A nanobody and the DUF3783 domain-containing protein of Lachnospiraceae, edit by edit

The target is a DUF3783 domain-containing protein from Lachnospiraceae, a family of gut-associated bacteria; the sequence shown may be just one domain of it. The binder is a nanobody, a single antibody domain that usually meets its target through three loops, CDR1, CDR2 and CDR3. Everything said here about structure and binding comes from computation; nothing has been measured at the bench.

Target sequence: MEKILLFHGDTETERKVRNVANRLKMNMTSMSDPDPDSLLEDLAQGREVSQDVSANPEASLLLFCGLREKRLDKLLFELRREEVTVEYKAILTPVNRTWTLRHLCLEMQREKAAISRKS

Starting binder sequence: EVQLVESGGGLVQAGGSLGLSCSASGLIYRRYLMGWYRQAPGKQREFVARIESDGSSEYADTVKGRFTISRDNAKNTVYLQMNSLKPEDTAVYYCSSLSVSIFRYWGQGTLVTVSS

Structure prediction before any mutation:
Amino acid sequence: MEKILLFHGDTETERKVRNVANRLKMNMTSMSDPDPDSLLEDLAQGREVSQDVSANPEASLLLFCGLREKRLDKLLFELRREEVTVEYKAILTPVNRTWTLRHLCLEMQREKAAISRKS
Amino acid sequence: EVQLVESGGGLVQAGGSLGLSCSASGLIYRRYLMGWYRQAPGKQREFVARIESDGSSEYADTVKGRFTISRDNAKNTVYLQMNSLKPEDTAVYYCSSLSVSIFRYWGQGTLVTVSS
């Protein structure tokens, strides 16, 4: 099932992402205060409830589930056209589905830092 | 650091076969999608084949039935078996990987020349 999860989005970002999801007929869930120690597969299945935000702010994140490459390309195009702005975008995979959200965010920070270095 | 290294290119007669491989480093737990693209002289780079981490594969219409993509997740390697080659298959073939953070990596390419 094609699904989009938005973590730590503000109201405007949620509205824009929902517009895109509706246009592409994808399921969408928004979680303002997800437990960062939740497994990604549990969050994708909706088995976790929002909890109180920790003292440290979390970056906004879109997690894409169940998309083949052409559907992902369409989604990325529409998000750009709708001017959606989030800190991170990621794909749920068989490898990372058992990661915590915290772990995913750390890995994305590491990859972003490595990419911004000169090749 | 992410590196993609292609091998297996060369000269082959029309109707022949050739196998390409692509080894990836630094991406074992970040790999989502691996695939092959090609660029013939004077043409835009075009999609050839891709394979997801679960083994699901897709092919361009121009190669369907002749090319087979496979992967070895333990070795972080993707393969492209090319059969019934035609002169229009002549191109530089590029390995590609799309990471979980939606960043696309490219190899340097390997030349495949199919003579008539």

Residues are numbered sequentially along each chain, not by an antibody scheme. The site on the target combines helix, strand and loop. Its helices supply greasy residues (Leu72, Leu76, Leu104, Met108, Ala114, Ile115) beside charged ones (Glu107, Arg110, Glu111, Lys118). Its strands supply Phe64, Lys89, Ala90 and Ile91, and its loops supply Leu67, Arg68, Glu69, Thr93, Pro94, Val95, Asn96 and Trp99. A binder here therefore faces both oily patches and a good deal of negative charge.

The starting nanobody is the first incumbent, the design each edit must beat. The modelling cannot place it on the target with confidence, so the earliest comparisons come without reliable contacts.

Trial 1 makes the edit Arg104 to Met, in CDR3 of the binder. What this variant is predicted to do to binding, relative to the incumbent, is reduce it, so Arg104 stays. The edit swaps a long, positively charged side chain for a greasy one of similar length. Neither version has a trustworthy placement, but losing a positive charge could plausibly hurt against a site with several glutamates.

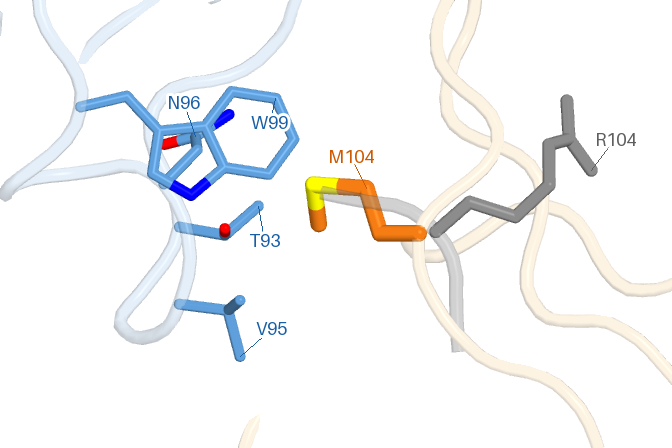
Arg104 to Met, with the old binder laid onto the new pose, near target residues Thr93, Val95, Asn96 and Trp99; the old side chain is gray, the new one orange and the target's residues blue. Throughout, dashed lines are the polar contacts of just the one model drawn; the text goes by what most predictions agree on, which may be fewer bonds.

Trial 2 makes the edit Leu98 to Asp, at the start of the same loop. What it is predicted to produce, where the target is concerned, is weaker binding, and the incumbent is unchanged. A greasy side chain becomes a small, negatively charged one. With no dependable pose on either side, the contacts cannot say whether the harm falls on the interface or on the loop itself.

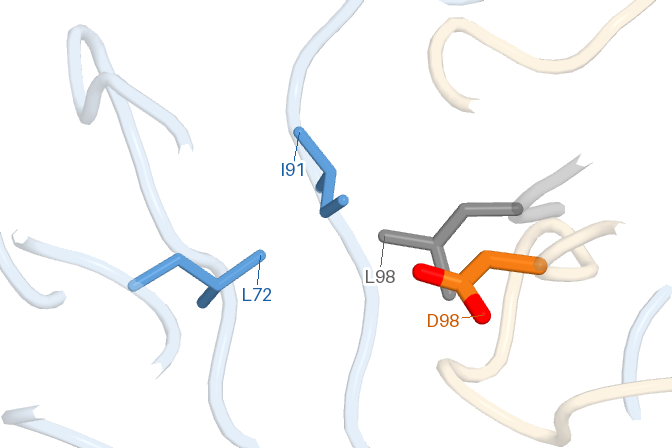
Leu98 to Asp, drawn with target residues Leu72 and Ile91.

Trial 3 makes the edit Arg50 to Asp, in CDR2. With it, the binder may well bind the target just as before, according to the prediction, and Arg50 is kept. This is a full reversal of charge, so a neutral result is striking. It is also hard to read: both versions lack a confident placement, and nothing shows what either side chain would touch.

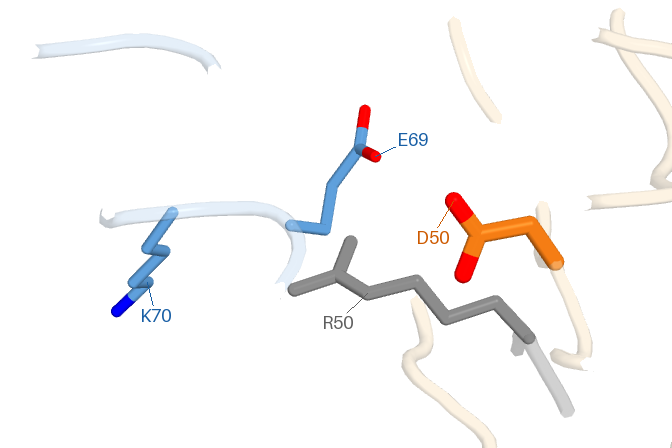
Arg50 to Asp, drawn with target residues Glu69 and Lys70.

Trial 4 makes the edit Ser99 to His, in CDR3. What this variant is predicted to do to binding, relative to the incumbent, is essentially nothing, so serine remains. Histidine is larger than serine and carries an aromatic ring, yet the model neither rewards nor penalizes it. Again there are no reliable contacts from which to explain the result.

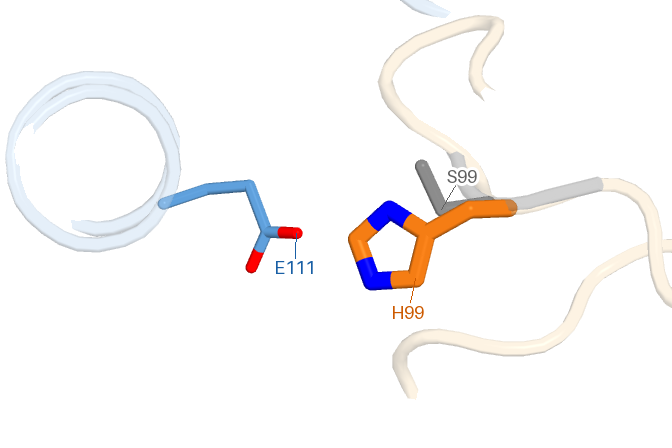
Ser99 to His, drawn with target residue Glu111.

Trial 5 makes the edit Ile102 to Arg, near the middle of CDR3. What it is predicted to produce, where the target is concerned, is weaker binding, and isoleucine stays. The edit replaces a compact, greasy side chain with a long, charged one. No firm pose supports a detailed account, but the drop would fit a position that prefers to be buried among nonpolar neighbors.

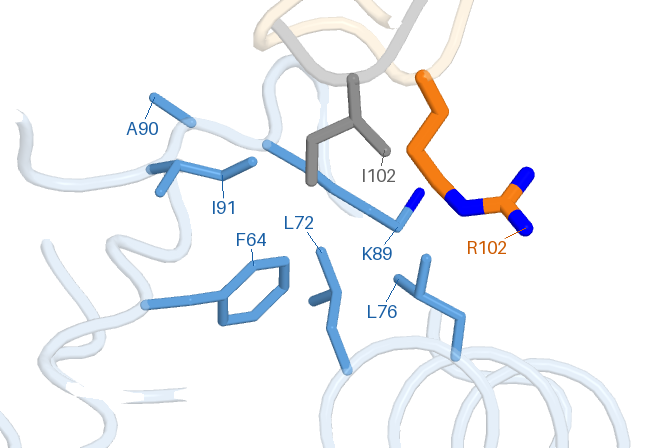
Ile102 to Arg, drawn with target residues Phe64, Leu72, Leu76, Lys89, Ala90 and Ile91.

Trial 6 returns to the same position with the edit Ile102 to Val. With it, the binder may well bind the target just as before, by the model's estimate, and the incumbent still stands. Valine is slightly smaller than isoleucine but equally greasy and branched in the same place. That likeness may be why the exchange is neutral, though the pose remains uncertain.

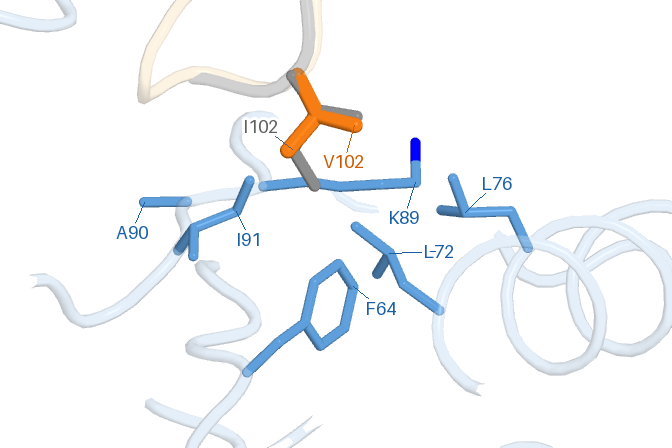
Ile102 to Val, drawn with target residues Phe64, Leu72, Leu76, Lys89, Ala90 and Ile91.

Trial 7 makes the edit Ser101 to Phe, next door in CDR3. What this variant is predicted to do to binding, relative to the incumbent, is improve it, and Phe101 is carried forward. The serine had no dependable placement. The phenylalanine does: it rests against the target's Ala90, Leu104, Glu107, Met108 and Glu111. A likely reason is that a large aromatic ring can cover the greasy surface of Ala90, Leu104 and Met108, which a small polar serine cannot.

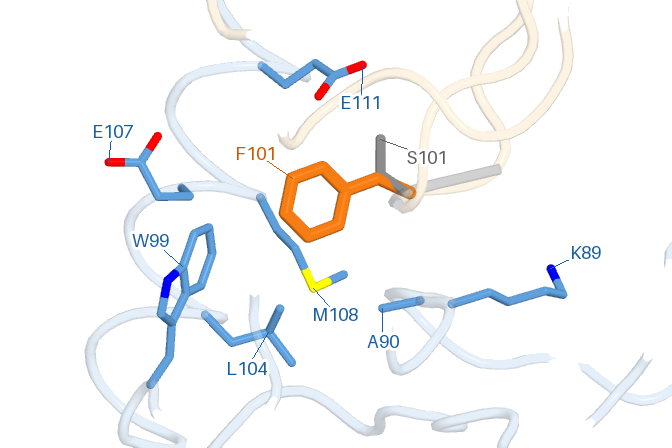
Ser101 to Phe, drawn with target residues Lys89, Ala90, Trp99, Leu104, Glu107, Met108 and Glu111.

Trial 8 keeps Phe101 and adds the edit Glu52 to Tyr, in CDR2. What it is predicted to produce, where the target is concerned, is far tighter binding, and Tyr52 joins Phe101 in the incumbent. Glu52 had mixed relations with the target: a salt bridge with Arg68 and a side-chain hydrogen bond to the backbone of Glu69, but also its negative charge close to that of Glu69. Tyr52 keeps the hydrogen bond and lies against Arg68. Elsewhere, the binder's Arg104 gains a salt bridge with Glu69, while Arg30 loses one with Glu111. The gain plausibly comes from removing the clash of like charges while adding an aromatic surface.

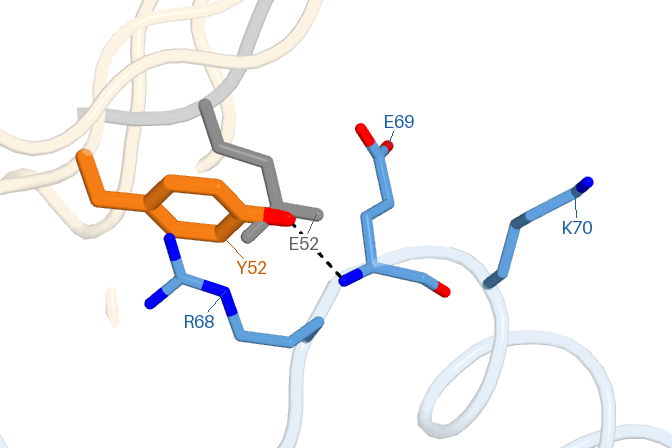
Glu52 to Tyr, drawn with target residues Arg68, Glu69 and Lys70.

Trial 9 makes the edit Ser53 to Ile, beside the new tyrosine. With it, the binder may well bind the target just as before, on the model's reckoning, and serine is retained. Ser53 only grazes the target's Thr93 and Pro94, whereas Ile53 settles against Thr93 and Val95. The binder's Tyr32 also reaches Thr93, and Ile102 reaches Leu72. These extra contacts bring no predicted benefit, and the contacts themselves do not show why.

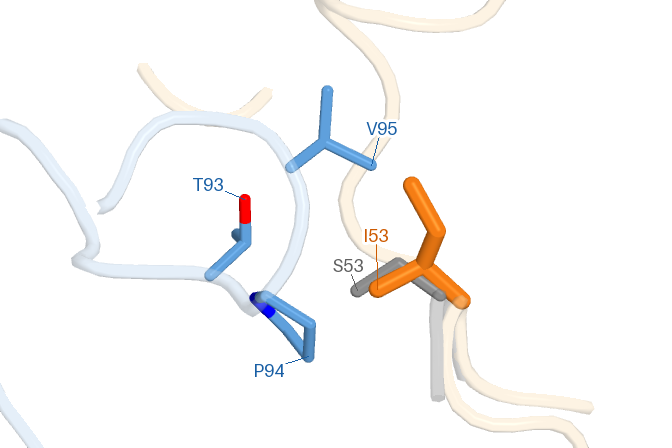
Ser53 to Ile, drawn with target residues Thr93, Pro94 and Val95.

Trial 10 makes the edit Arg30 to Thr, in CDR1. What this variant is predicted to do to binding, relative to the incumbent, is reduce it, so arginine stays. In the incumbent, Arg30 forms a salt bridge with the target's Glu107 and lies along Glu111. Thr30 manages a hydrogen bond to Glu111 but has no charge with which to pair. The loss of that positive charge beside two glutamates is the probable cause.

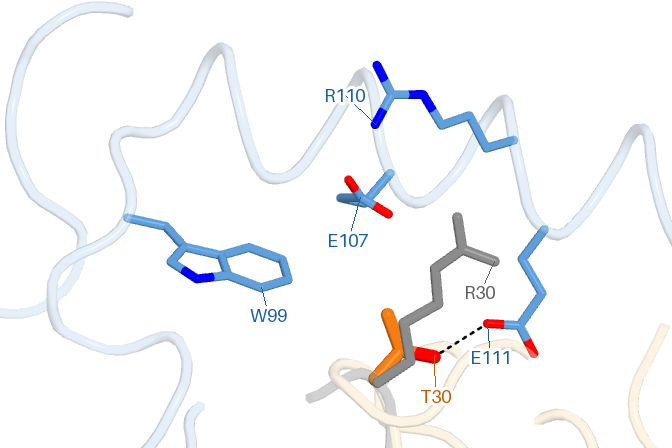
Arg30 to Thr, drawn with target residues Trp99, Glu107, Arg110 and Glu111.

Trial 11 makes the edit Ser99 to Lys, at a position already tried with histidine. What it is predicted to produce, where the target is concerned, is far weaker binding, and Ser99 is kept. Serine hydrogen-bonds to the target's Glu111. Lysine might seem a natural partner for that acid, yet with it the model no longer finds a pose it trusts. No contacts remain to explain the fall, and histidine's neutral result, obtained before there was a reliable pose, does not settle the matter.

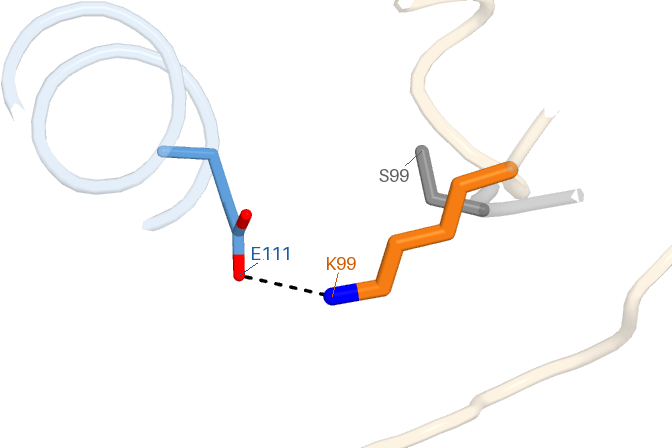
Ser99 to Lys, drawn with target residue Glu111.

Trial 12 makes the edit Tyr52 to Asn. With it, the binder may well bind the target far less avidly, the prediction suggests, and tyrosine stays. Asn52 touches Glu69 and hydrogen-bonds to it, but the contact with Arg68 is gone. Around it, Tyr32 loses its hydrogen bond to the backbone of Leu67, Asp54 its salt bridge with Arg68, and Arg50 its salt bridge with Glu69. New contacts appear: Arg30 pairs with Glu111, Arg50 with Asp73, and Tyr105 meets Ile115. They do not compensate in the model. Asparagine is polar but small and has no ring, which may be what it lacks.

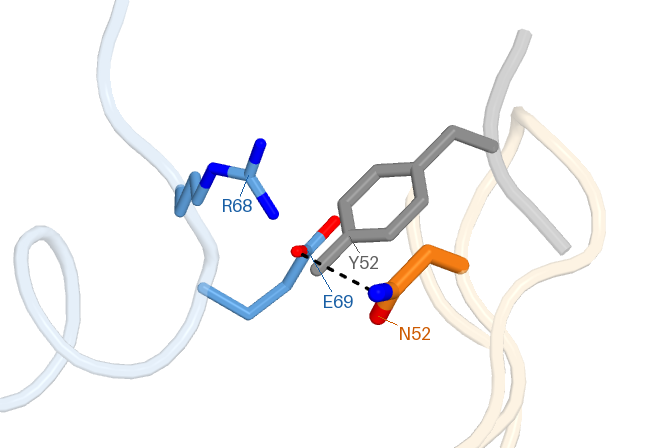
Tyr52 to Asn, drawn with target residues Arg68 and Glu69.

Trial 13 makes the edit Ile102 to Met. What this variant is predicted to do to binding, relative to the incumbent, is reduce it greatly, so isoleucine remains. Both side chains lie against the same target residues, Phe64, Leu76, Lys89 and Ile91, but the whole pose shifts. Tyr32 loses its hydrogen bond to the backbone of Leu67, and Leu33 and Arg50 no longer rest on Glu69. In return, Tyr52 reaches Glu69 and Asp73, and the backbone of Val2 hydrogen-bonds to Lys118. Methionine is greasy but longer and unbranched, so shape may matter here as well as oiliness.

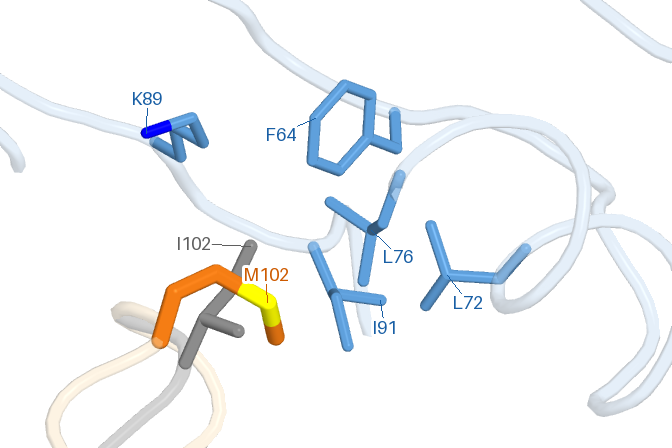
Ile102 to Met, drawn with target residues Phe64, Leu72, Leu76, Lys89 and Ile91.

Trial 14 makes the edit Tyr32 to Ala, in CDR1. What it is predicted to produce, where the target is concerned, is unaltered binding, and the incumbent holds. Tyr32 hydrogen-bonds to the backbone of Leu67 and lies against Leu72 and Ile91; Ala32 keeps only the contact with Ile91. Apparently the lost contacts contribute little to the predicted binding, even though they look useful.

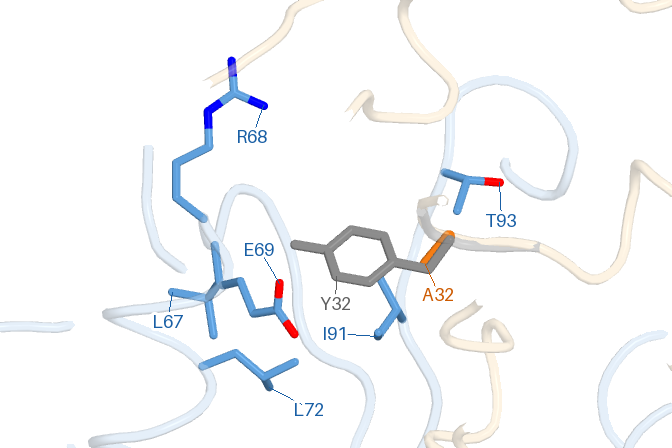
Tyr32 to Ala, drawn with target residues Leu67, Arg68, Glu69, Leu72, Ile91 and Thr93.

Trial 15 makes the edit Tyr52 to Thr. With it, the binder may well bind the target far less avidly, again as a prediction, and Tyr52 stays. Thr52 has only a glancing contact with Glu69. Nearby, Asp54 and Ser56 both let go of Arg68, and Arg104 loses its salt bridge with Glu69, while Glu58 brings a negative charge close to that same residue. Arg30 pairs with Glu111 and Val100 meets Thr93, without rescuing the result. Like asparagine, threonine is too small to replace the aromatic surface, a plausible reason for both falls.

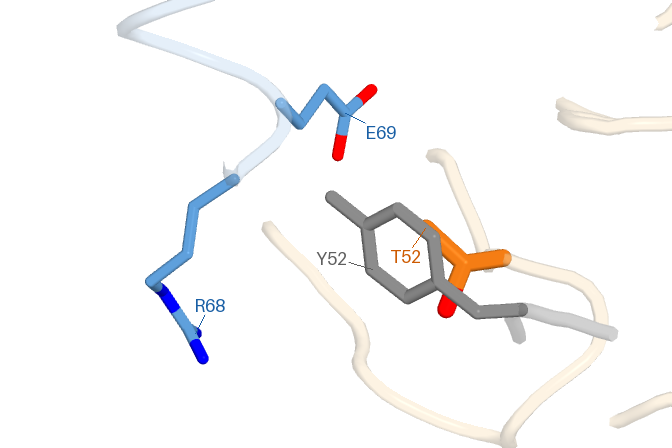
Tyr52 to Thr, drawn with target residues Arg68 and Glu69.

Trial 16 makes the edit Arg30 to Glu. What this variant is predicted to do to binding, relative to the incumbent, is reduce it greatly, so Arg30 is kept. The salt bridge with Glu107 and the contact with Glu111 both vanish, and Glu30 finds no lasting partner on the target. Tyr105 does gain contact with Ile115. A negative charge is probably repelled by this acidic stretch of helix, which would fit the milder loss seen with neutral threonine.

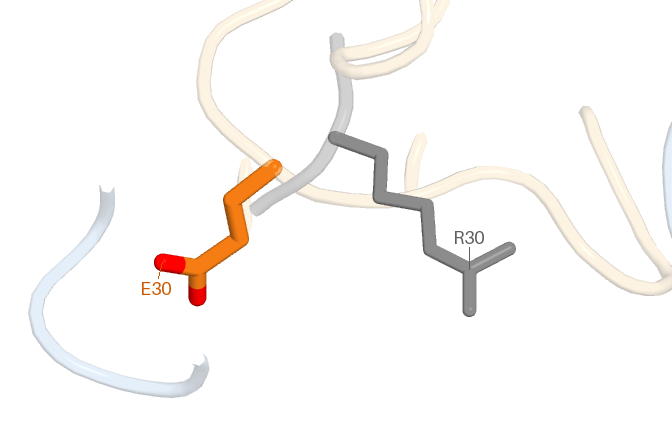
Arg30 to Glu, with the old binder laid onto the new pose; no target residue is close enough to be drawn.

The overall best is therefore the incumbent from trial 8: the starting nanobody with Ser101 to Phe and Glu52 to Tyr. It is predicted to bind far better than the start, in a pose the model holds with confidence.

Final binder sequence: EVQLVESGGGLVQAGGSLGLSCSASGLIYRRYLMGWYRQAPGKQREFVARIYSDGSSEYADTVKGRFTISRDNAKNTVYLQMNSLKPEDTAVYYCSSLSVFIFRYWGQGTLVTVSS

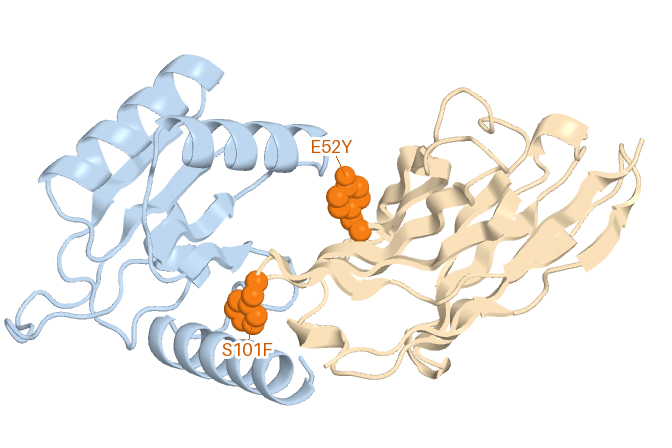
The whole final complex, with the target pale blue, the binder pale orange, and the side chains that differ from the start, Tyr52 and Phe101, as orange spheres.

What the predictions favor is a binder that meets both characters of this site. At position 101, a large aromatic side chain suits the greasy patch around Ala90, Leu104 and Met108. At 102, they favor a compact, branched, greasy residue facing Phe64, Leu76 and Ile91; arginine and methionine both do worse, while valine looks equivalent, though it was tried only before a reliable pose existed. At 52, tyrosine serves best beside Arg68 and Glu69, and glutamate, asparagine and threonine all fall well short.

Charge matters too. Position 30 calls for a positive side chain facing Glu107 and Glu111; a neutral one costs binding in the model, and a negative one costs more. Arg104 and Arg50 both pair with Glu69 in the final pose, but their own edits were tried only on the start, where replacing Arg104 hurt and replacing Arg50 did not, so their present worth is less certain. Position 99 is best left as serine rather than lysine, for reasons the contacts leave open. Positions 32 and 53 appear tolerant. Above all, the predictions advise against placing negative charge near the target's glutamates, and against assuming that every added contact brings tighter binding.